The target is a DUF4354 family protein.

Target sequence: MNLKLFVAAVSCSVSFSAFADITDSIAVYSTQKNQGSVSLGEKSFFTKDFKISIANISNKPIDLNKICLRAFSKDGKEFKLDTIDEKLAKGLLSPGKSINGFAVFASDDASVSTAAVVKALSVCK

Starting nanobody, numbered sequentially along the chain: QVQLVESGGGLVQPGGSLRLSCAASGFTFSLYSMGWFRQDPGKEREFVAALFGLLGITAYADSVKGRFTISRDNAKNTLYLQMNNPKPEDTAVYYCARLDGSPNILNPAKYQYWGQGTQVTVSS

Predicted structure:
Amino acid sequence: MNLKLFVAAVSCSVSFSAFADITDSIAVYSTQKNQGSVSLGEKSFFTKDFKISIANISNKPIDLNKICLRAFSKDGKEFKLDTIDEKLAKGLLSPGKSINGFAVFASDDASVSTAAVVKALSVCK
Amino acid sequence: QVQLVESGGGLVQPGGSLRLSCAASGFTFSLYSMGWFRQDPGKEREFVAALFGLLGITAYADSVKGRFTISRDNAKNTLYLQMNNPKPEDTAVYYCARLDGSPNILNPAKYQYWGQGTQVTVSS
Repeated sequence: MNLKLFVAAVSCSVSFSAFADITDSIAVYSTQKNQGSVSLGEKSFFTKDFKISIANISNKPIDLNKICLRAFSKDGKEFKLDTIDEKLAKGLLSPGKSINGFAVFASDDASVSTAAVVKALSVCK
Repeated sequence: QVQLVESGGGLVQPGGSLRLSCAASGFTFSLYSMGWFRQDPGKEREFVAALFGLLGITAYADSVKGRFTISRDNAKNTLYLQMNNPKPEDTAVYYCARLDGSPNILNPAKYQYWGQGTQVTVSS
């Protein structure tokens, strides 16, 4: 009387949910560079440059068109992008790759000089 | 490859008007700051006007303020310089240029890409 007991191994397939924010798939590194100002009659326009590196830390291509960069001070004040190296703003970034370029942020007052970090957002406005 | 091509130069009478165009190709125009410079023979390039990137803010040299207007059409990838009430001292070769980064919009050495220029002659 041969009773063979087979223990079936349950394979657990891990499914990735499609709801993950695209910014969870990238790392953004920023280095402060130059500051500037331009007089516009009675008011001034102030800028701060950053060297930006974006790395794709996932296993899928990232569409750079779907992210935007914002600069922040240590106390959370947000600064708008003025100019950006096109290679940071458009196209696909392959898995495990990184790309470098400039980004310039601006404010109506001198407060942009306090910008310390650049972050990627998936909702641009 | 980035290309900038100026056009619209020529002879104009004092008090008249002229519009210069700069057709840009090989890049997304709206992402960058752009400027107009001019040059007399034997002199360095002189800043005329700039238009900043996404914010669209403008700056002018004092010598042209109130007479010249910089503008752009992002759909046509084209920068403009409207020259109203030109004077004989506005006679020069006019260049458009693209700035990568900031600051110091007045310094021609900070601009990475240049057109070939267009001659403007204001009759005396």

All structures and changes in binding described here are computational predictions, not laboratory measurements.

## Step 1: G53S and I105Y

Combining G53S in CDR2 with I105Y in CDR3 gives a large predicted loss. In the starting design, G53 lies just within reach of target D82 and T83, and I105 rests against target V38. The variant cannot be placed reliably on the target. Either larger side chain may crowd its site, but their effects cannot be separated. The starting design remains the running best.

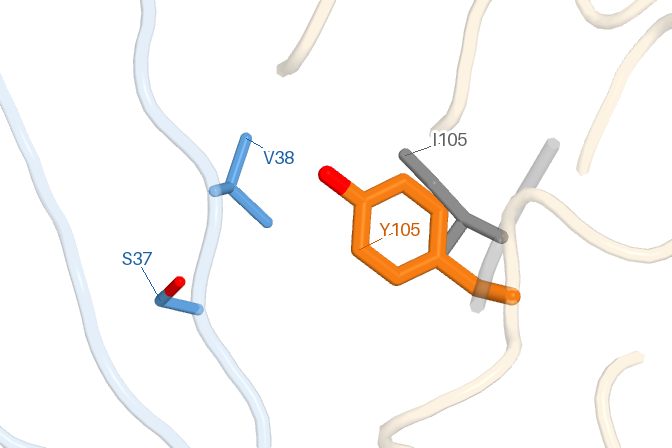
Binder I105Y beside target S37 and V38, with the old side chain in gray, the new one in orange and target residues in blue. Dashes in these pictures mark polar contacts in a single prediction; the description keeps to bonds found in a majority of the models.

## Step 2: G53E and L54Y

The CDR2 substitutions G53E and L54Y also produce a large predicted loss. L54 normally contacts target L81 and D82 and forms a main-chain hydrogen bond with the latter, whereas the variant has no dependable binding mode. A glutamate near target D82 could be both crowded and repelled. Both steps so far replace G53, suggesting a need for glycine, although neither isolates it.

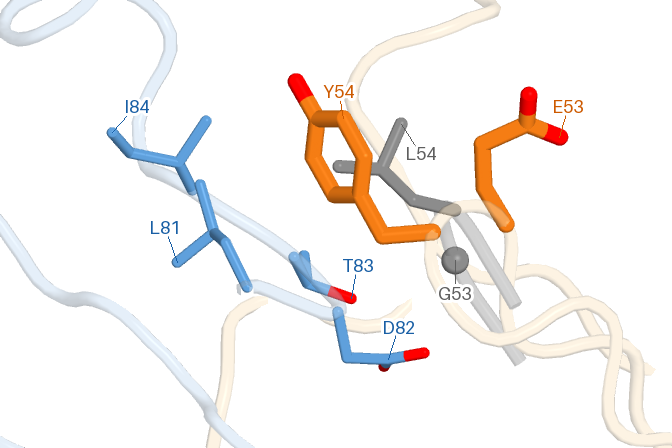
Binder L54Y and G53E with target L81, D82, T83 and I84.

## Step 3: I57V and L106R

I57V in CDR2 and L106R in CDR3 together yield a predicted gain. The shorter valine keeps isoleucine's hydrophobic contacts with target L40 and F45, while R106 grazes target V38 where leucine had no lasting contact. Binder T28, F52 and L55 add packing against target E86, D82 and K80, respectively, and binder S102 loses its hydrogen bonds to target D49. Neither substitution can be credited alone, and both enter the running best.

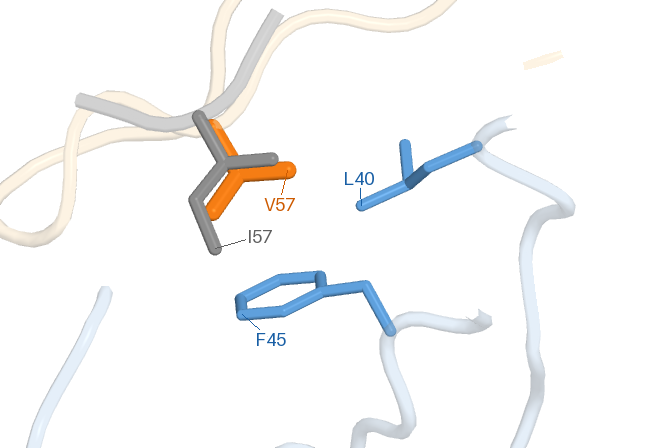
Binder I57V next to target L40 and F45.

## Step 4: S33L

In CDR1, S33L brings a predicted gain and is carried forward. Serine hydrogen-bonds to target T83, which leucine only brushes. Elsewhere, the backbone of binder S102 regains its bond to target D49, while binder T28 and P103 lose packing against target E86 and Q35, respectively. The local contacts do not explain the gain, which may reflect a change in how the loops settle.

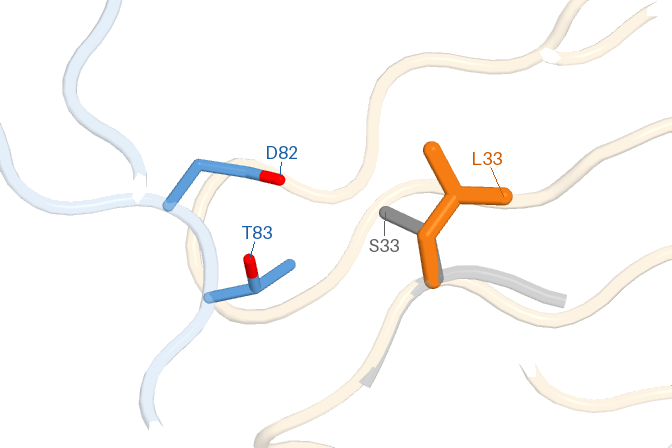
Binder S33L near target D82 and T83.

## Step 5: F27L

The CDR1 substitution F27L causes a large predicted loss. F27 makes only marginal contact with target E86, yet with leucine here no reliable complex is obtained. The aromatic ring may support the shape of CDR1, positioning neighbors such as T28, which hydrogen-bonds to target E86 and K90. F27 is retained.

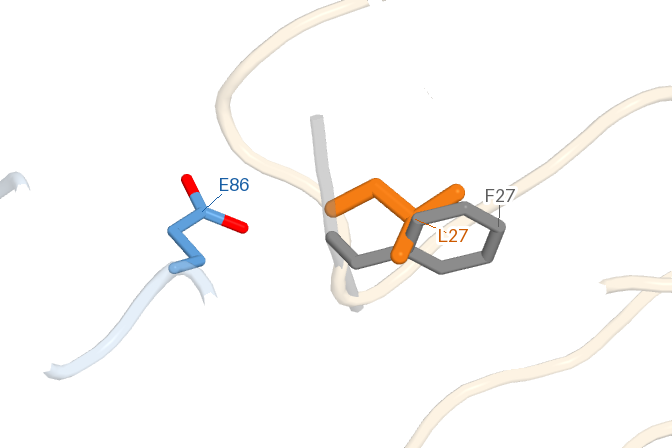
Binder F27L, superimposed on the earlier design's pose, with target E86.

## Step 6: Y32F

Y32F removes a single hydroxyl from CDR1, and the predicted loss is large. Tyrosine lies against target D85, E86 and F102 and hydrogen-bonds to the E86 backbone. Phenylalanine still meets target F102 and picks up I84, but loses the bond and the packing against both acidic residues. The hydroxyl appears to anchor the ring at this partly polar site, and Y32 stays.

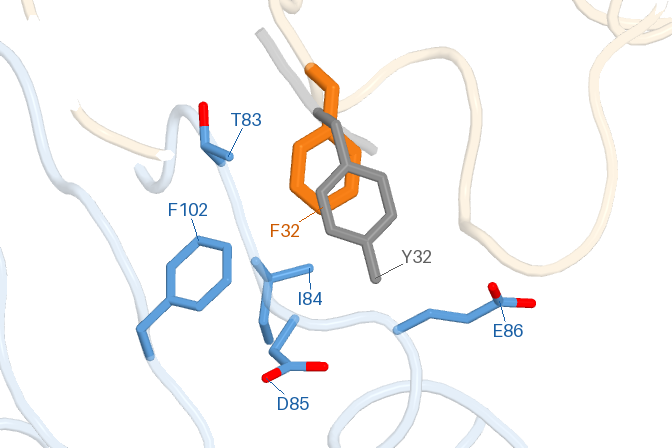
Binder Y32F among target T83, I84, D85, E86 and F102.

## Step 7: L31W and L54R

Pairing L31W in CDR1 with L54R in CDR2 results in a predicted loss. W31 preserves leucine's main-chain bond with target I84 and its packing against I84 and E86, and extends to target A89 and K90. R54 keeps the contacts with target L81 and D82 without forming a salt bridge. Binder T28 loses its hydrogen bond to target K90, possibly disturbed by the bulky indole, but either substitution could be responsible. Neither is kept.

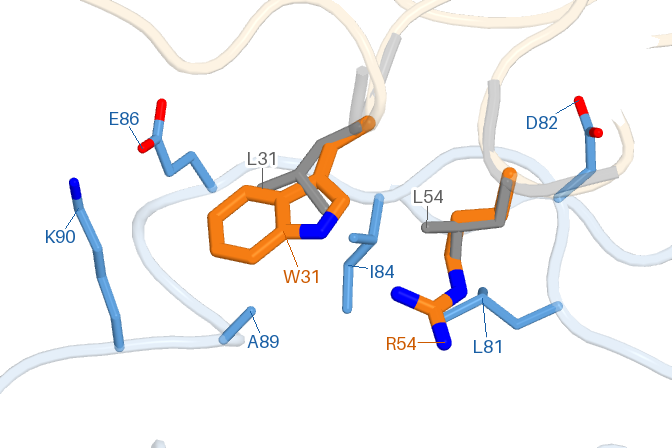
Binder L31W and L54R with target L81, D82, I84, E86, A89 and K90.

## Step 8: Y32R

Introducing a positive charge into CDR1 with Y32R leads to a predicted loss. Arginine forms salt bridges with target D85 and E86 and still contacts target F102, but lacks tyrosine's bond to the E86 backbone. Binder L54 gains a backbone bond to target D82, and binder S102 loses its own to target D49. Charge pairing apparently cannot replace the ring and hydroxyl, so the running best stands.

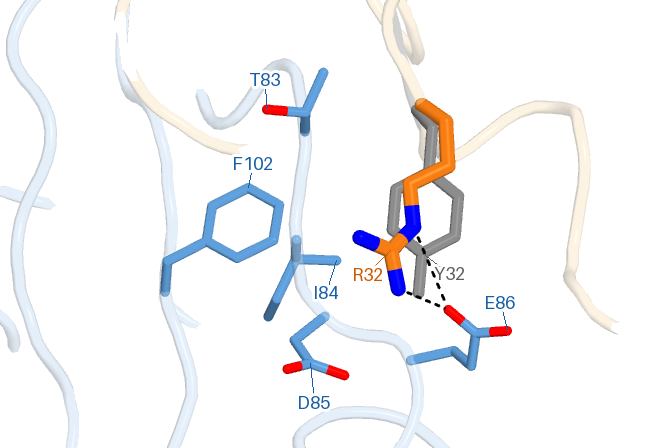
Binder Y32R with target D85, E86, F102 and their neighbors.

## Step 9: F29L

F29L in CDR1 gives a predicted gain and joins I57V, L106R and S33L in the running best. Neither phenylalanine nor leucine makes persistent contact with the target here. The only new interaction is an additional backbone hydrogen bond from binder L54 to target D82, which need not account for the gain. An indirect effect on packing beneath CDR1 is plausible.

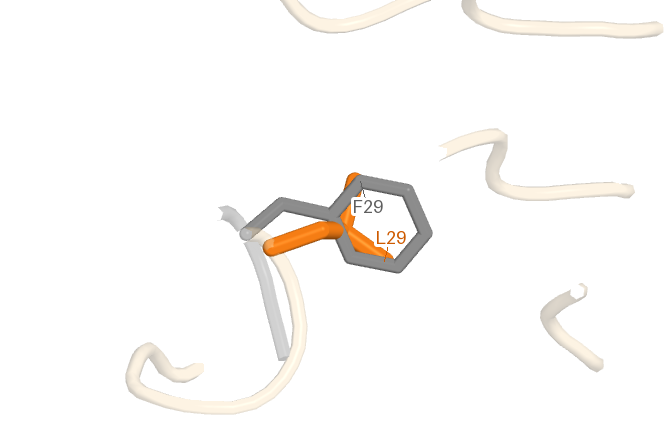
Binder F29L, with no target residue close enough to be drawn.

## Step 10: G101D

G101D in CDR3 leaves predicted binding essentially unchanged and is not adopted. Glycine skims target D49, F102 and V104. Aspartate forms a salt bridge with target K33 and leans on F102, but also approaches the negatively charged target D49, so attraction and repulsion may cancel. Binder P103 gains contact with target Q35, while binder L54 loses its additional bond.

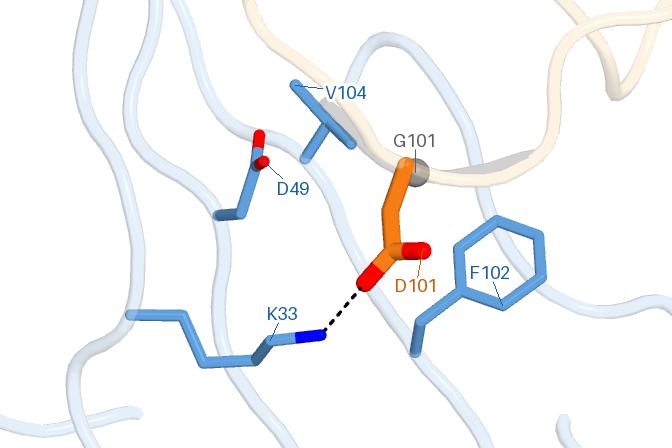
Binder G101D among target K33, D49, F102 and V104.

## Step 11: G101R

The opposite charge, G101R, produces neither a predicted gain nor a loss. Arginine pairs with target D49 in a salt bridge and contacts target F102. Binder P103 adds contacts with target Q35 and G36, and binder R106 bonds to the target S39 backbone, although the additional L54 bond again disappears. The position seems to tolerate either charge without benefit, and glycine remains.

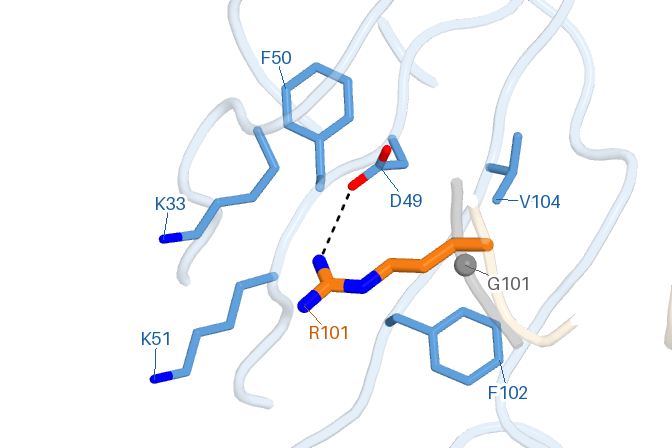
Binder G101R with target K33, D49, F50, K51, F102 and V104.

## Step 12: F27Y

With F27Y in CDR1, predicted binding stays level with the running best, which keeps F27. Tyrosine makes the same glancing contact with target E86 as phenylalanine. Set against the large predicted loss with leucine, this supports a structural role for an aromatic ring at this position.

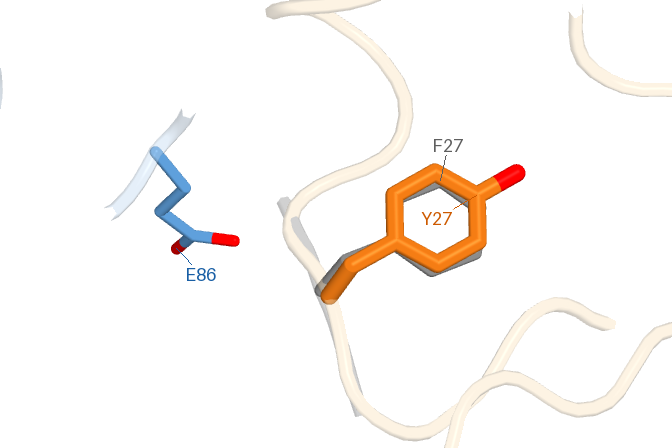
Binder F27Y beside target E86.

## Step 13: Y32R with L29 present

Y32R, now made in the design carrying F29L, again gives a predicted loss and is dropped. Salt bridges to target D85 and E86 once more replace tyrosine's bond to the E86 backbone. Binder T28 also loses a hydrogen bond to target E86, while binder R106 gains one to the target S39 backbone. The modelled preference for tyrosine thus holds in both backgrounds.

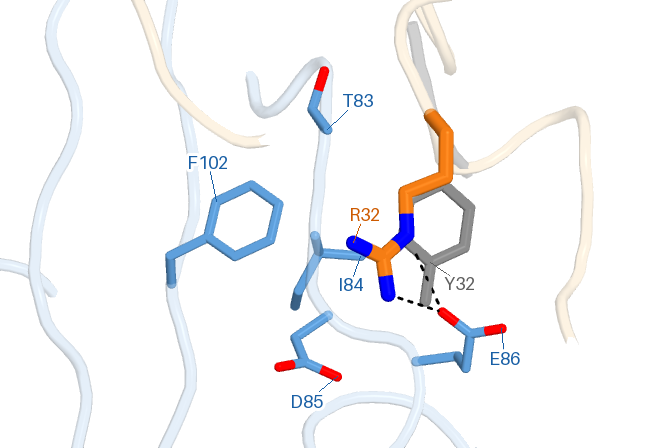
Binder Y32R alongside target T83, I84, D85, E86 and F102.

## Step 14: L33P and V57P

Two prolines, L33P in CDR1 and V57P in CDR2, make little difference to predicted binding. P33 sits more closely against target T83 than leucine does, and P57 maintains contact with target L40 and F45. Binder L55 reaches target L81 and binder R106 bonds to target S39, but the additional L54 bond is lost. Both sites appear to accept a compact nonpolar ring, at least in combination. The running best is unchanged.

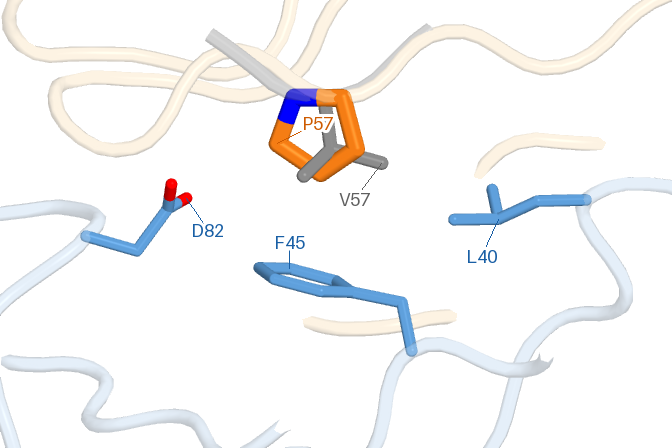
Binder V57P with target L40, F45 and D82.

## Step 15: V57Y and P103T

V57Y in CDR2 with P103T in CDR3 is predicted to be neutral and is not carried forward. Y57 keeps contact with target F45, gives up L40 and hydrogen-bonds to target D108. T103 meets target N34 and Q35 in place of proline's partner, T47. The new contacts may roughly compensate for the old.

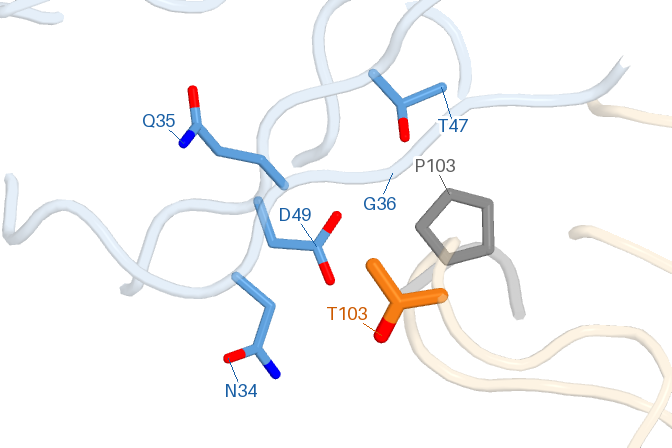
Binder P103T near target N34, Q35, G36, T47 and D49.

## Step 16: Y32P and V57A

Together, Y32P in CDR1 and V57A in CDR2 incur a large predicted loss and are discarded. Proline forfeits all of tyrosine's interactions with target D85, E86 and F102 and only grazes T83. Alanine still reaches target F45 but not L40. Earlier results point to position 32 as the likelier cause, although this step does not isolate it.

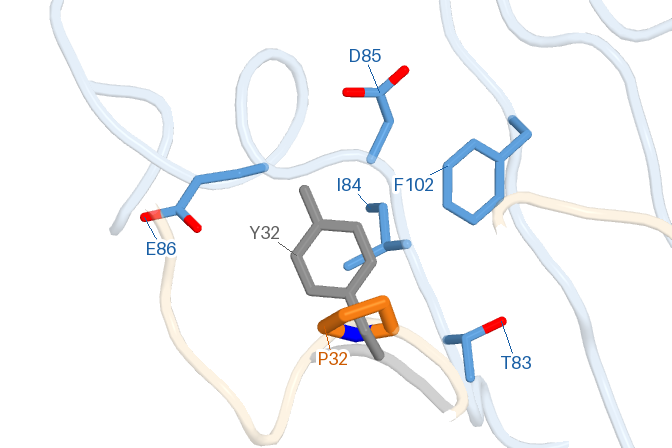
Binder Y32P with target T83, I84, D85, E86 and F102.

## Step 17: R106S

Shortening a CDR3 side chain with R106S has no appreciable predicted effect. Arginine lightly touches target V38 and S39, whereas serine has no stable partner. R106 stays in the running best, but its charge and length seem dispensable, which cautions against attributing the gain in step 3 to arginine's contacts.

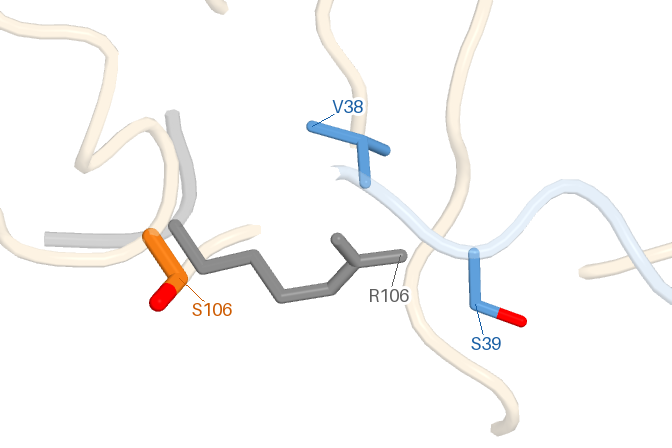
Binder R106S near target V38 and S39.

## Step 18: D100Y

After D100Y in CDR3, predicted binding is about the same, and aspartate is kept. Both side chains rest against target F102. Binder S102 gains a hydrogen bond to target N34, and binder P103 gains contact with target V104, but these additions bring no evident advantage.

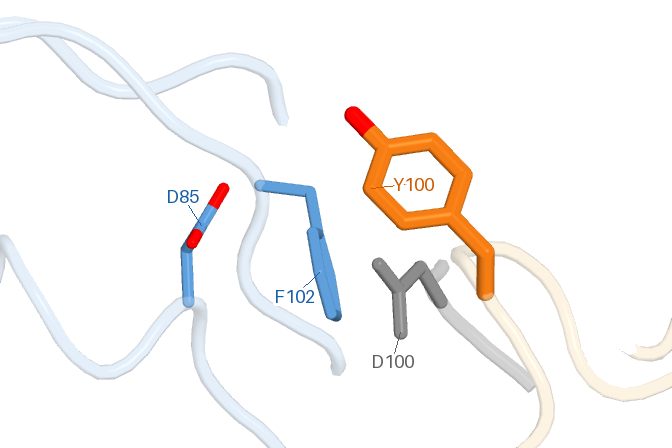
Binder D100Y beside target D85 and F102.

## Final design

The overall best is the design from step 9, carrying F29L, S33L, I57V and L106R. It shows a large predicted gain over the starting nanobody, and its interface is modelled with confidence.

Final sequence: QVQLVESGGGLVQPGGSLRLSCAASGFTLSLYLMGWFRQDPGKEREFVAALFGLLGVTAYADSVKGRFTISRDNAKNTLYLQMNNPKPEDTAVYYCARLDGSPNIRNPAKYQYWGQGTQVTVSS

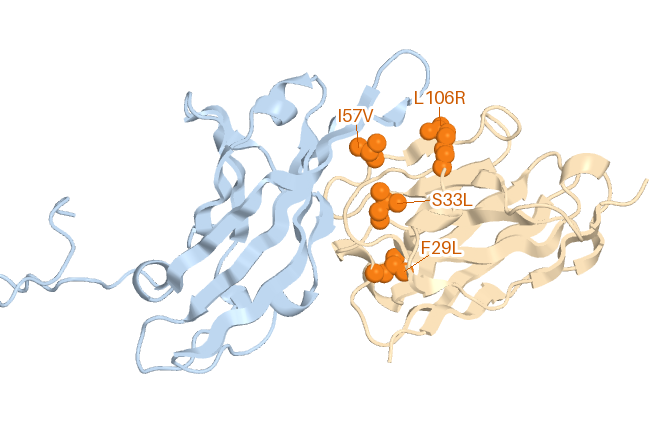
The final complex, with the target in pale blue, the binder in pale orange and the side chains that differ from the start as orange spheres.

## What the predictions favor

The predictions favor a binder that holds target residues D82 to E86 through hydrogen bonds, many involving the main chain. Binder T28 bonds to target E86 and K90, binder L31 pairs with target I84, and the backbones of binder G53, L54 and L55 engage target D82. The clearest side-chain preference is tyrosine at binder position 32, with its ring against target F102 and its hydroxyl at the E86 backbone. Nonpolar binder residues F52, L55, V57 and I105 cover the hydrophobic patch formed by target V38, L40 and F45.

Binder positions with little direct contact also matter: the predictions favor an aromatic ring at 27, leucine over phenylalanine at 29, and leucine over serine at 33. Valine suffices at 57, and positions 100, 101, 103 and 106 tolerate the alternatives compared with the final design without improving on it.

The substitutions to avoid are replacement of Y32, even by an arginine that forms salt bridges, and removal of the ring at 27. Larger residues at 31, 53, 54 and 105 are also disfavored, though only on the evidence of paired substitutions.